User: The target is a tick transposon protein from Rhipicephalus, possibly just one domain of it.

Target sequence: MTARDLDTCFRFVSQATGTMLCTLEWVDYPWLPGVRKWRKKTLVIAALRRAVEKGSSRQVRLDRVAFLYCWLSSLNLLPVWTLFRFTVAVAKAGGYKAAHLVEHMASALKVLGHRTTSTVTEDKTAVYGCILVDDPEPRAPAHVICVCLWCKLPYMAVYAPNEKIHSDLGVLLAAVLDCDPRRQVCGIYDDLDSARTKALYDALLLSHGSKPVERSLREMN

Starting minibinder: SSGFAFNMAEDLYLNAGDFSKKTFKEYIKELEEYLENDPDASERMVRLAKFLIELAKDILKEA

Folding the sequences together gives this model.
């Protein structure tokens, strides 16, 4: 993990509002700073960066950055997500299998020869995963892979801005989706909320729409 | 994150088959109140709420 990796992560963290930063108070991690103790958002963000840097090992610091990417995902602060639709069989797996899916993806990348760190968080509606690929060979920045699975929708969204990892990610997604991932792409969206909105529109129309109503409602959107 | 409109969409997706006519009417009323009373709702969330209202109305009429 490099100083550039921290700069990239904190460029996104800096986009959070004070209200968004207050959501960290509901996470019971001892390393997180008290948000209300700071009068200014810039001081909270600086304290958060120091808290990551004070991690006793490289692994602890990577775990903290991976958590921050899960948090950024849940706040809709990461751009450009690819939306995938699961088969019906995978969708019935439920939330616990969704969390294990992220761990399975990280383990598969390790089998492919990558050094990875992964973290999972969840709320009532979604599982958020982050896999950091921090290979020792080049001094390149870590590759970030974020995944969002909505436990009750047959959809998954992926944020993977570094193209170098895309070939291995494609192999991994083929195994996870049990099909060619290119055939399961629903679209590419500017943020996670846009991807979730598309997933909800499609899910609702497939389950509850009639054909004439479906066309009319799609034109509204 | 857990926006109001996203939660209402998920509820309809999962549970519409079990809604009574009264439940559909209450569902629509809550969405109409959201549209009237939440000045901070994004354009995306407003469009989703309107979509949910129209879909719920069409399901209710079909029953």
């Amino acid at each position: 993990m490099t100083a550039r990796d921290l700069d990239t992560c904190f460029r996104f963290v800096s986009q959070a509002t004070g209200t968004m930063l207050c959501t960290l108070e509901w996470v019971d991690y001892p390393w997180l700073p008290g948000v209300r103790k700071w009068r200014k958002k810039t001081l909270v963000i600086a304290a958060l960066r120091r808290a990551v840097e004070k991690g006793s090992s490289r692994q602890v610091r990577l775990d903290r950055v991976a958590f921050l990417y899960c948090w950024l995902s849940s706040l809709n602060l990461l751009p450009v997500w690819t939306l995938f639709r699961f088969t019906v069989a995978v969708a019935k797996a439920g939330g616990y299998k969704a969390a294990h899916l992220v761990e399975h993806m990280a383990s598969a990348l390790k089998v492919l020869g990558h050094r990875t760190t992964s973290t999972v968080t969840e709320d009532k509606t979604a599982v958020y995963g982050c896999i950091l690929v921090d290979d020792p060979e080049p001094r390149a920045p870590a590759h970030v892979i974020c995944v969002c699975l909505w436990c009750k929708l047959p959809y998954m969204a992926v944020y993977a801005p570094n193209e170098k990892i895309h070939s291995d990610l494609g192999v991994l997604l083929a195994a996870v989706l049990d099909c060619d991932p290119r055939r399961q792409v629903c679209g590419i969206y500017d943020d996670l909320d846009s991807a979730r909105t598309k997933a909800l529109y499609d899910a609702l129309l497939l389950s509850h729409g009639s054909k004439p109503v479906e066309r009319s409602l799609r034109e509204m959107n | 994150s857990s926006g109001f409109a996203f939660n209402m969409a998920e509820d309809l997706y999962l549970n519409a088959g079990d809604f009574s006519k009264k439940t559909f009417k209450e569902y629509i009323k809550e969405l109409e109140e959201y549209l009237e009373n939440d000045p901070d709702a994004s354009e995306r969330m407003v469009r989703l709420a309107k979509f949910l209202i129209e879909l719920a109305k069409d399901i209710l009429k079909e029953a």

Advisor: Every structure and outcome here comes from a prediction model's assessment of the interface, with no lab measurement behind it.

User: What does changing binder serine 1 to tyrosine do?

Advisor: It is predicted to impair binding relative to the starting design, our reference. Neither side chain at this loop position holds a steady contact with the target, so the contacts don't explain the loss.

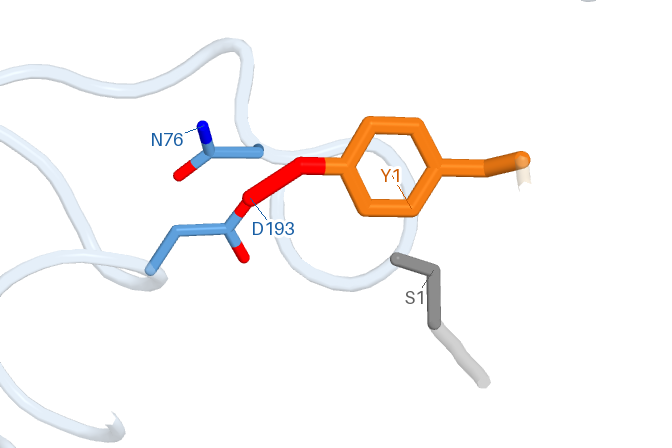
Serine 1 to tyrosine near target Asn76 and Asp193, with the old binder overlaid on the new pose, the old side chain gray, the new one orange and target residues blue. The close-ups each come from a single predicted structure, whose polar contacts are dashed; only those that persist from model to model count as bonds in the text.

User: And serine 1 to methionine?

Advisor: Predicted binding is greatly impaired. The mutant cannot be placed reliably on the target, although Ser1 has no steady contact to lose. Both larger, more hydrophobic replacements fare worse, for unclear reasons.

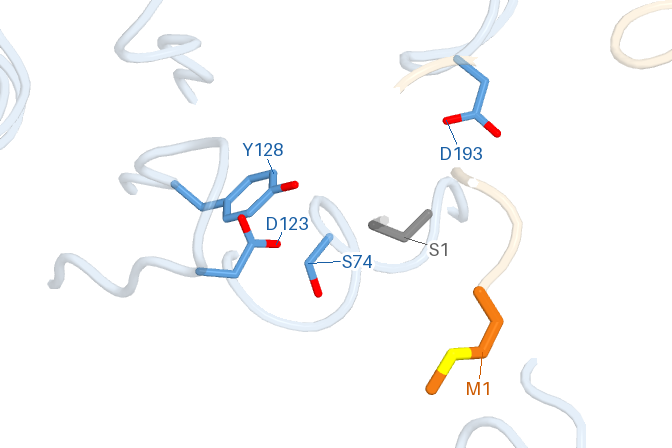
Serine 1 to methionine, overlaid on the reference pose near target Asp123, Tyr128 and Asp193.

User: What about phenylalanine 51 to leucine, in helix 3?

Advisor: This is predicted to impair binding severely. Phe51 rests against the target's Tyr201, Leu204, Leu205 and Leu217, whereas the mutant has no dependable placement. Leucine is also hydrophobic, but probably cannot cover this patch as the broad ring does.

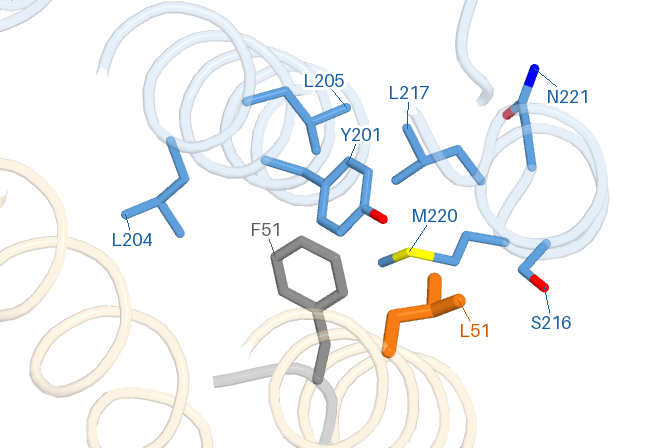
Phenylalanine 51 to leucine, with target Tyr201, Leu204, Leu205 and Leu217.

User: How does alanine 9 to serine fare, in helix 1?

Advisor: The prediction is heavily impaired binding. Ala9 sits against target Leu200, and with serine the docking becomes uncertain. A hydroxyl may be costly to bury beside a leucine that cannot hydrogen-bond with it.

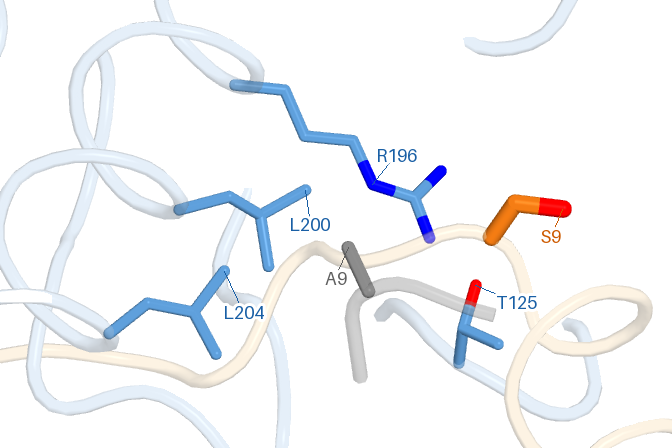
Alanine 9 to serine, overlaid on the reference pose beside target Leu200 and Leu204.

User: In the same helix, what about leucine 14 to glutamine?

Advisor: That substitution is predicted to impair binding sharply. Leu14 lies against target Lys152, and the mutant yields no trustworthy complex. Lysine has a long hydrocarbon stem, which may suit leucine better than a polar amide.

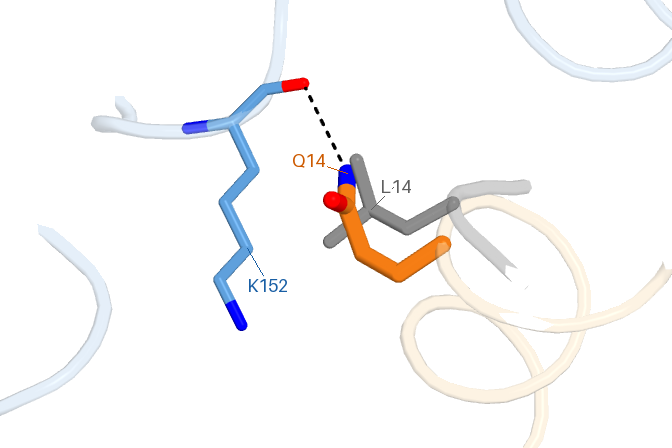
Leucine 14 to glutamine, with target Lys152.

User: What happens with glutamate 62 to lysine, in helix 3?

Advisor: Binding is predicted to improve, and this mutant becomes the reference. Glu62 has no steady target contact, while lysine just grazes Ser210 in a target loop. Binder Phe51 and Leu55 gain contact with target Val213, as Glu54 and Leu55 lose Leu217. The charge reversal may help by reseating the helix slightly.

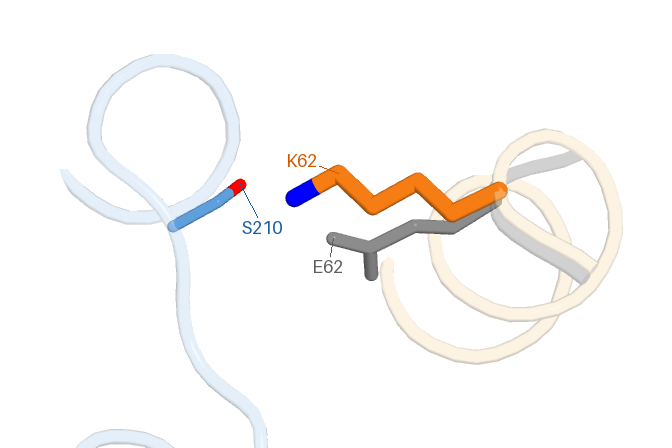
Glutamate 62 to lysine, with target Ser210.

User: And lysine 50 to alanine, also in helix 3?

Advisor: Predicted binding is essentially unchanged, so the reference keeps Lys50. The lysine only brushes target Met220 and alanine makes no steady contact, suggesting that this touch contributes little.

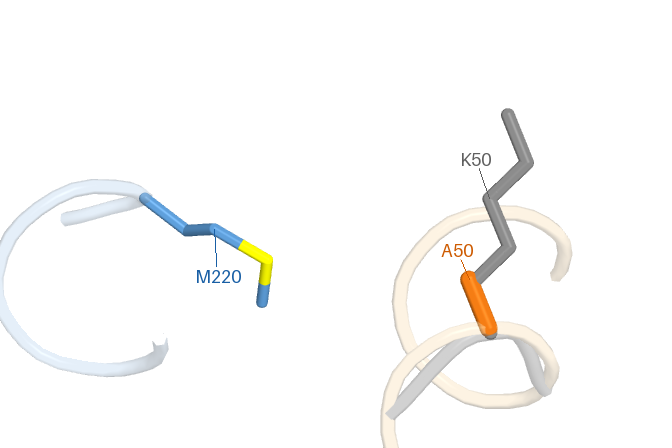
Lysine 50 to alanine, with target Met220.

User: What does methionine 45 to glutamine do in that helix?

Advisor: It is predicted to impair binding greatly. Met45's faint contact with target Thr197 disappears, and binder Phe51 and Leu55 lose target Val213. Methionine may help hold helix 3 in position in a way that polar glutamine cannot.

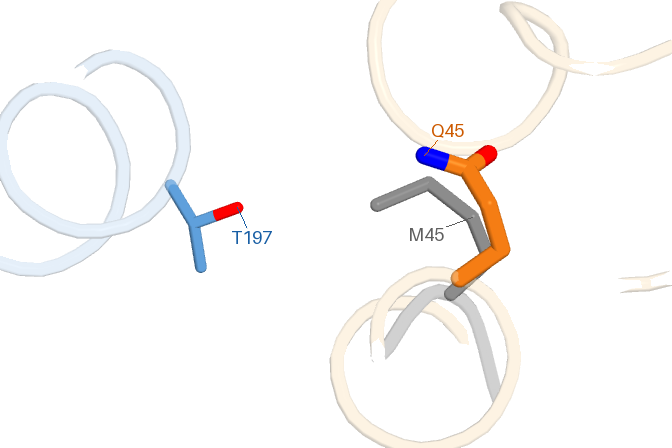
Methionine 45 to glutamine, with target Thr197.

User: Back in helix 1, what about leucine 12 to valine?

Advisor: A large impairment of binding is predicted. Leu12 presses against target Leu204, and its backbone hydrogen-bonds to target His208. The mutant cannot be docked with confidence. Valine is shorter and less favorable in helices, so it may compromise both reach and backbone geometry.

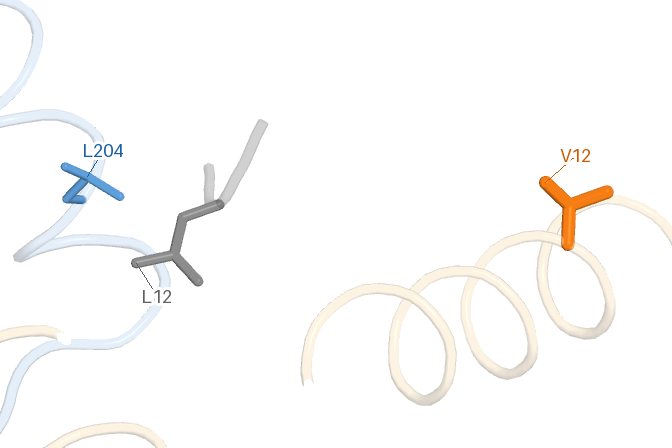
Leucine 12 to valine, overlaid on the reference pose beside target Leu204.

User: And leucine 12 to proline together with leucine 14 to alanine?

Advisor: The pair is predicted to impair binding severely. No reliable complex emerges to replace the one in which these leucines meet target Leu204, His208 and Lys152. Proline tends to break helices and alanine offers little packing surface, but their effects cannot be separated here.

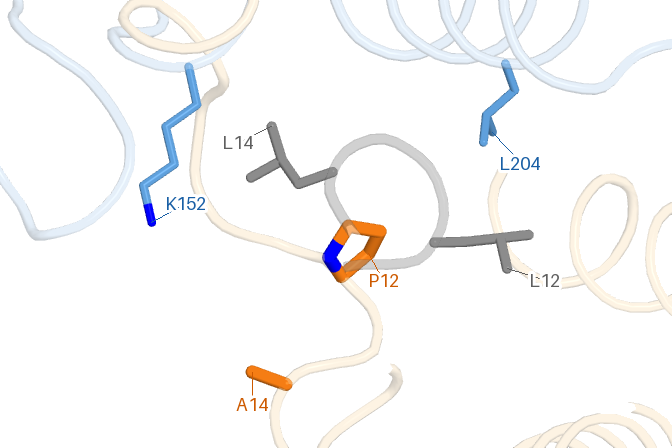
Leucine 12 to proline and leucine 14 to alanine, overlaid on the reference pose with target Lys152 and Leu204.

User: How about serine 2 to lysine, at the start of helix 1?

Advisor: This is predicted to improve binding, so Lys2 joins Lys62 in the reference. Serine has no steady contact, but lysine lies against target Asp193 and forms a salt bridge with it, the likely source of the gain. Elsewhere, binder Lys62 gains a hydrogen bond to target Ser210, Phe51 loses target Val213, and Leu55 trades target His208 and Val213 for Leu217.

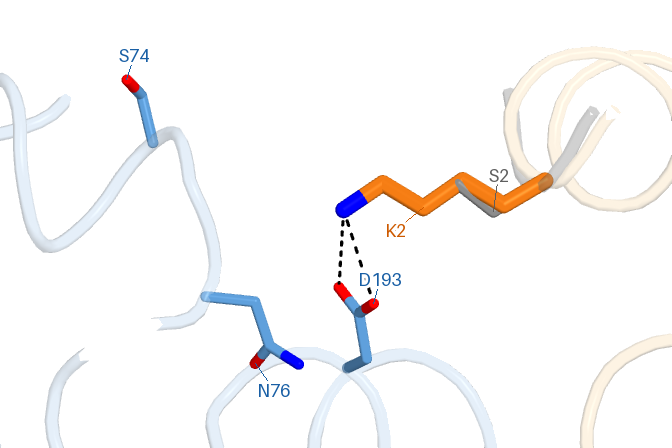
Serine 2 to lysine, with target Ser74, Asn76 and Asp193.

User: What about leucine 55 to methionine, in helix 3?

Advisor: Binding is predicted to be strongly impaired. In this reference Leu55 nestles against target Leu204 and Leu217, while the mutant's position is uncertain. Leucine's compact, branched shape probably fits better than a longer, more flexible chain.

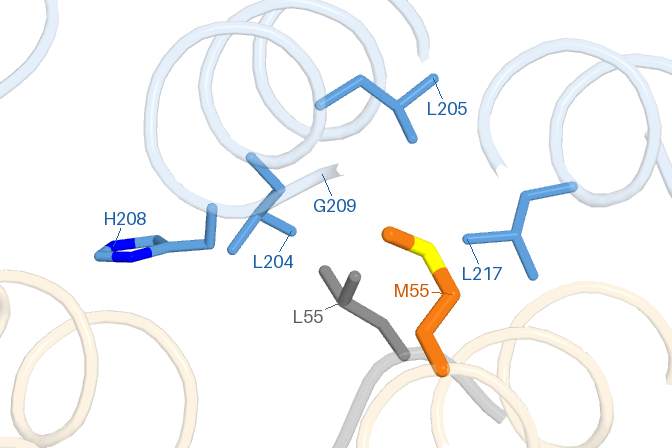
Leucine 55 to methionine, overlaid on the reference pose near target Leu204, His208 and Leu217.

User: In that helix, what about arginine 44 to glutamine with glutamate 54 to leucine?

Advisor: Together they are predicted to improve binding, and both enter the reference. Gln44 gives up arginine's salt bridge to target Asp191 and its packing against Asp193 and Ser194, but keeps the Ser194 hydrogen bond and the Thr197 contact. Leu54 meets target Ser216, where glutamate meets Met220. Binder Phe51 and Leu55 regain target Val213, and Leu55 also exchanges Leu217 for His208.

An uncharged residue at 54 may suit the edge of this hydrophobic patch, but neither substitution can be credited alone.

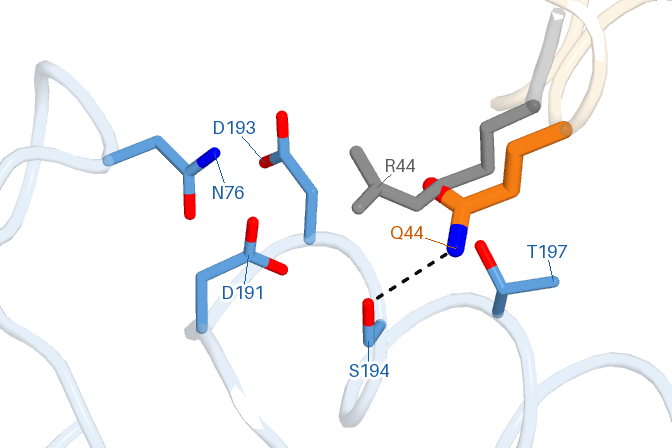
Arginine 44 to glutamine, with target Asp191, Asp193, Ser194 and Thr197.

User: What does phenylalanine 6 to leucine do, in helix 1?

Advisor: It is predicted to impair binding greatly. Phe6 spans the target's Asp193, Arg196, Thr197 and Leu200, and leucine misses Leu200. Binder Lys2 loses Asp193, salt bridge included, while binder Glu10 leaves target Lys152 for a salt bridge with Arg196. The ring seems to anchor this end of the helix.

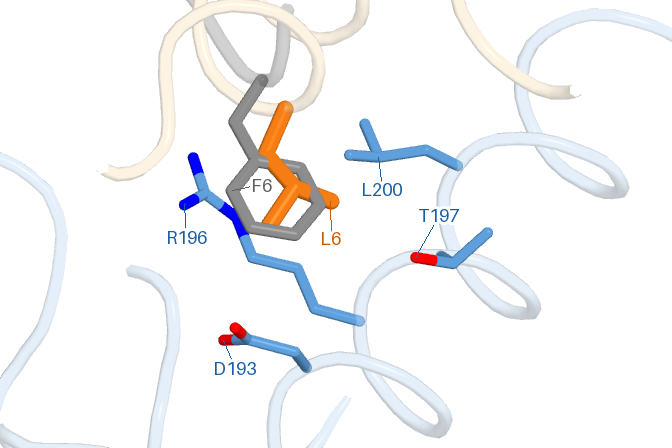
Phenylalanine 6 to leucine, with target Asp193, Arg196, Thr197 and Leu200.

User: And next door, asparagine 7 to aspartate?

Advisor: Predicted binding stays about level, and Asn7 is kept. Both side chains only skim Thr125 in a target loop, so the added charge apparently matters little.

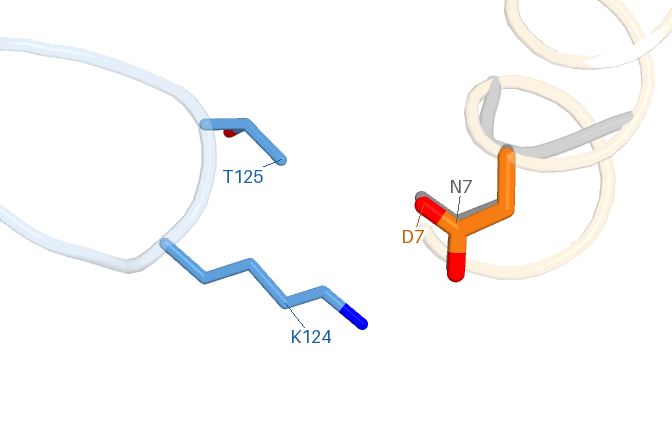
Asparagine 7 to aspartate, with target Lys124 and Thr125.

User: What about phenylalanine 6 to serine?

Advisor: This mutant is predicted to impair binding. Serine keeps only faint contact with target Arg196, Thr197 and Leu200. Binder Lys2 again loses target Asp193, and binder Leu12 loses its backbone hydrogen bond to target His208. Both replacements point to a need for the large ring, though the contacts don't explain why serine costs less than leucine.

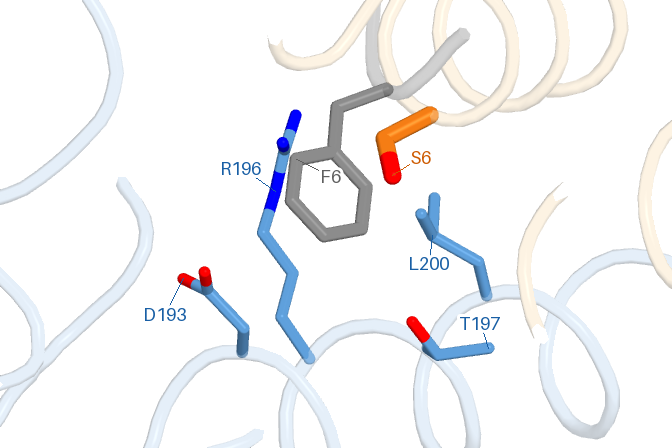
Phenylalanine 6 to serine, with target Asp193, Arg196, Thr197 and Leu200.

User: Which design comes out best?

Advisor: The one carrying serine 2 to lysine, arginine 44 to glutamine, glutamate 54 to leucine and glutamate 62 to lysine. It is predicted to bind far better than the start, with a confidently modelled interface.

Its sequence: SKGFAFNMAEDLYLNAGDFSKKTFKEYIKELEEYLENDPDASEQMVRLAKFLILLAKDILKKA

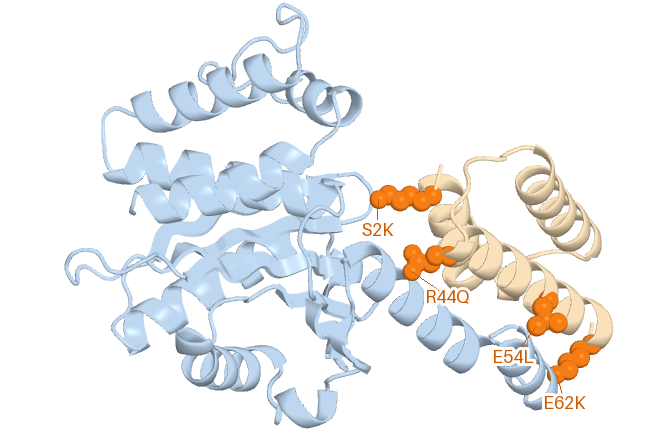
The whole final complex, with the target pale blue, the binder pale orange and the changed side chains as orange spheres.

User: So what does this target want from a binder?

Advisor: The predictions favor two binder helices closely fitted to the target's helical surface from Asp193 to Leu217. They favor aromatic rings at binder positions 6 and 51, over target Leu200 and the Tyr201 patch respectively, a small nonpolar alanine at 9, leucines at 12, 14 and 55, and methionine at 45. Binder Tyr13, Ala16, Leu48 and Ile59 add packing, and the backbones of 12 and 13 hydrogen-bond to target His208, though of these five residues only Leu12 is probed.

Around that core, the predictions favor lysine at 2 facing target Asp193, lysine at 62 near target Ser210, and Gln44 with Leu54 as a pair. Positions 7 and 50 tolerate the substitutions tried. They argue against smaller side chains at 6, 12 or 51, polar ones at 9, 14 or 45, and bulky hydrophobic ones at 1. Even swaps between hydrophobic residues, such as methionine at 55, are disfavored, so shape appears to matter along with chemistry.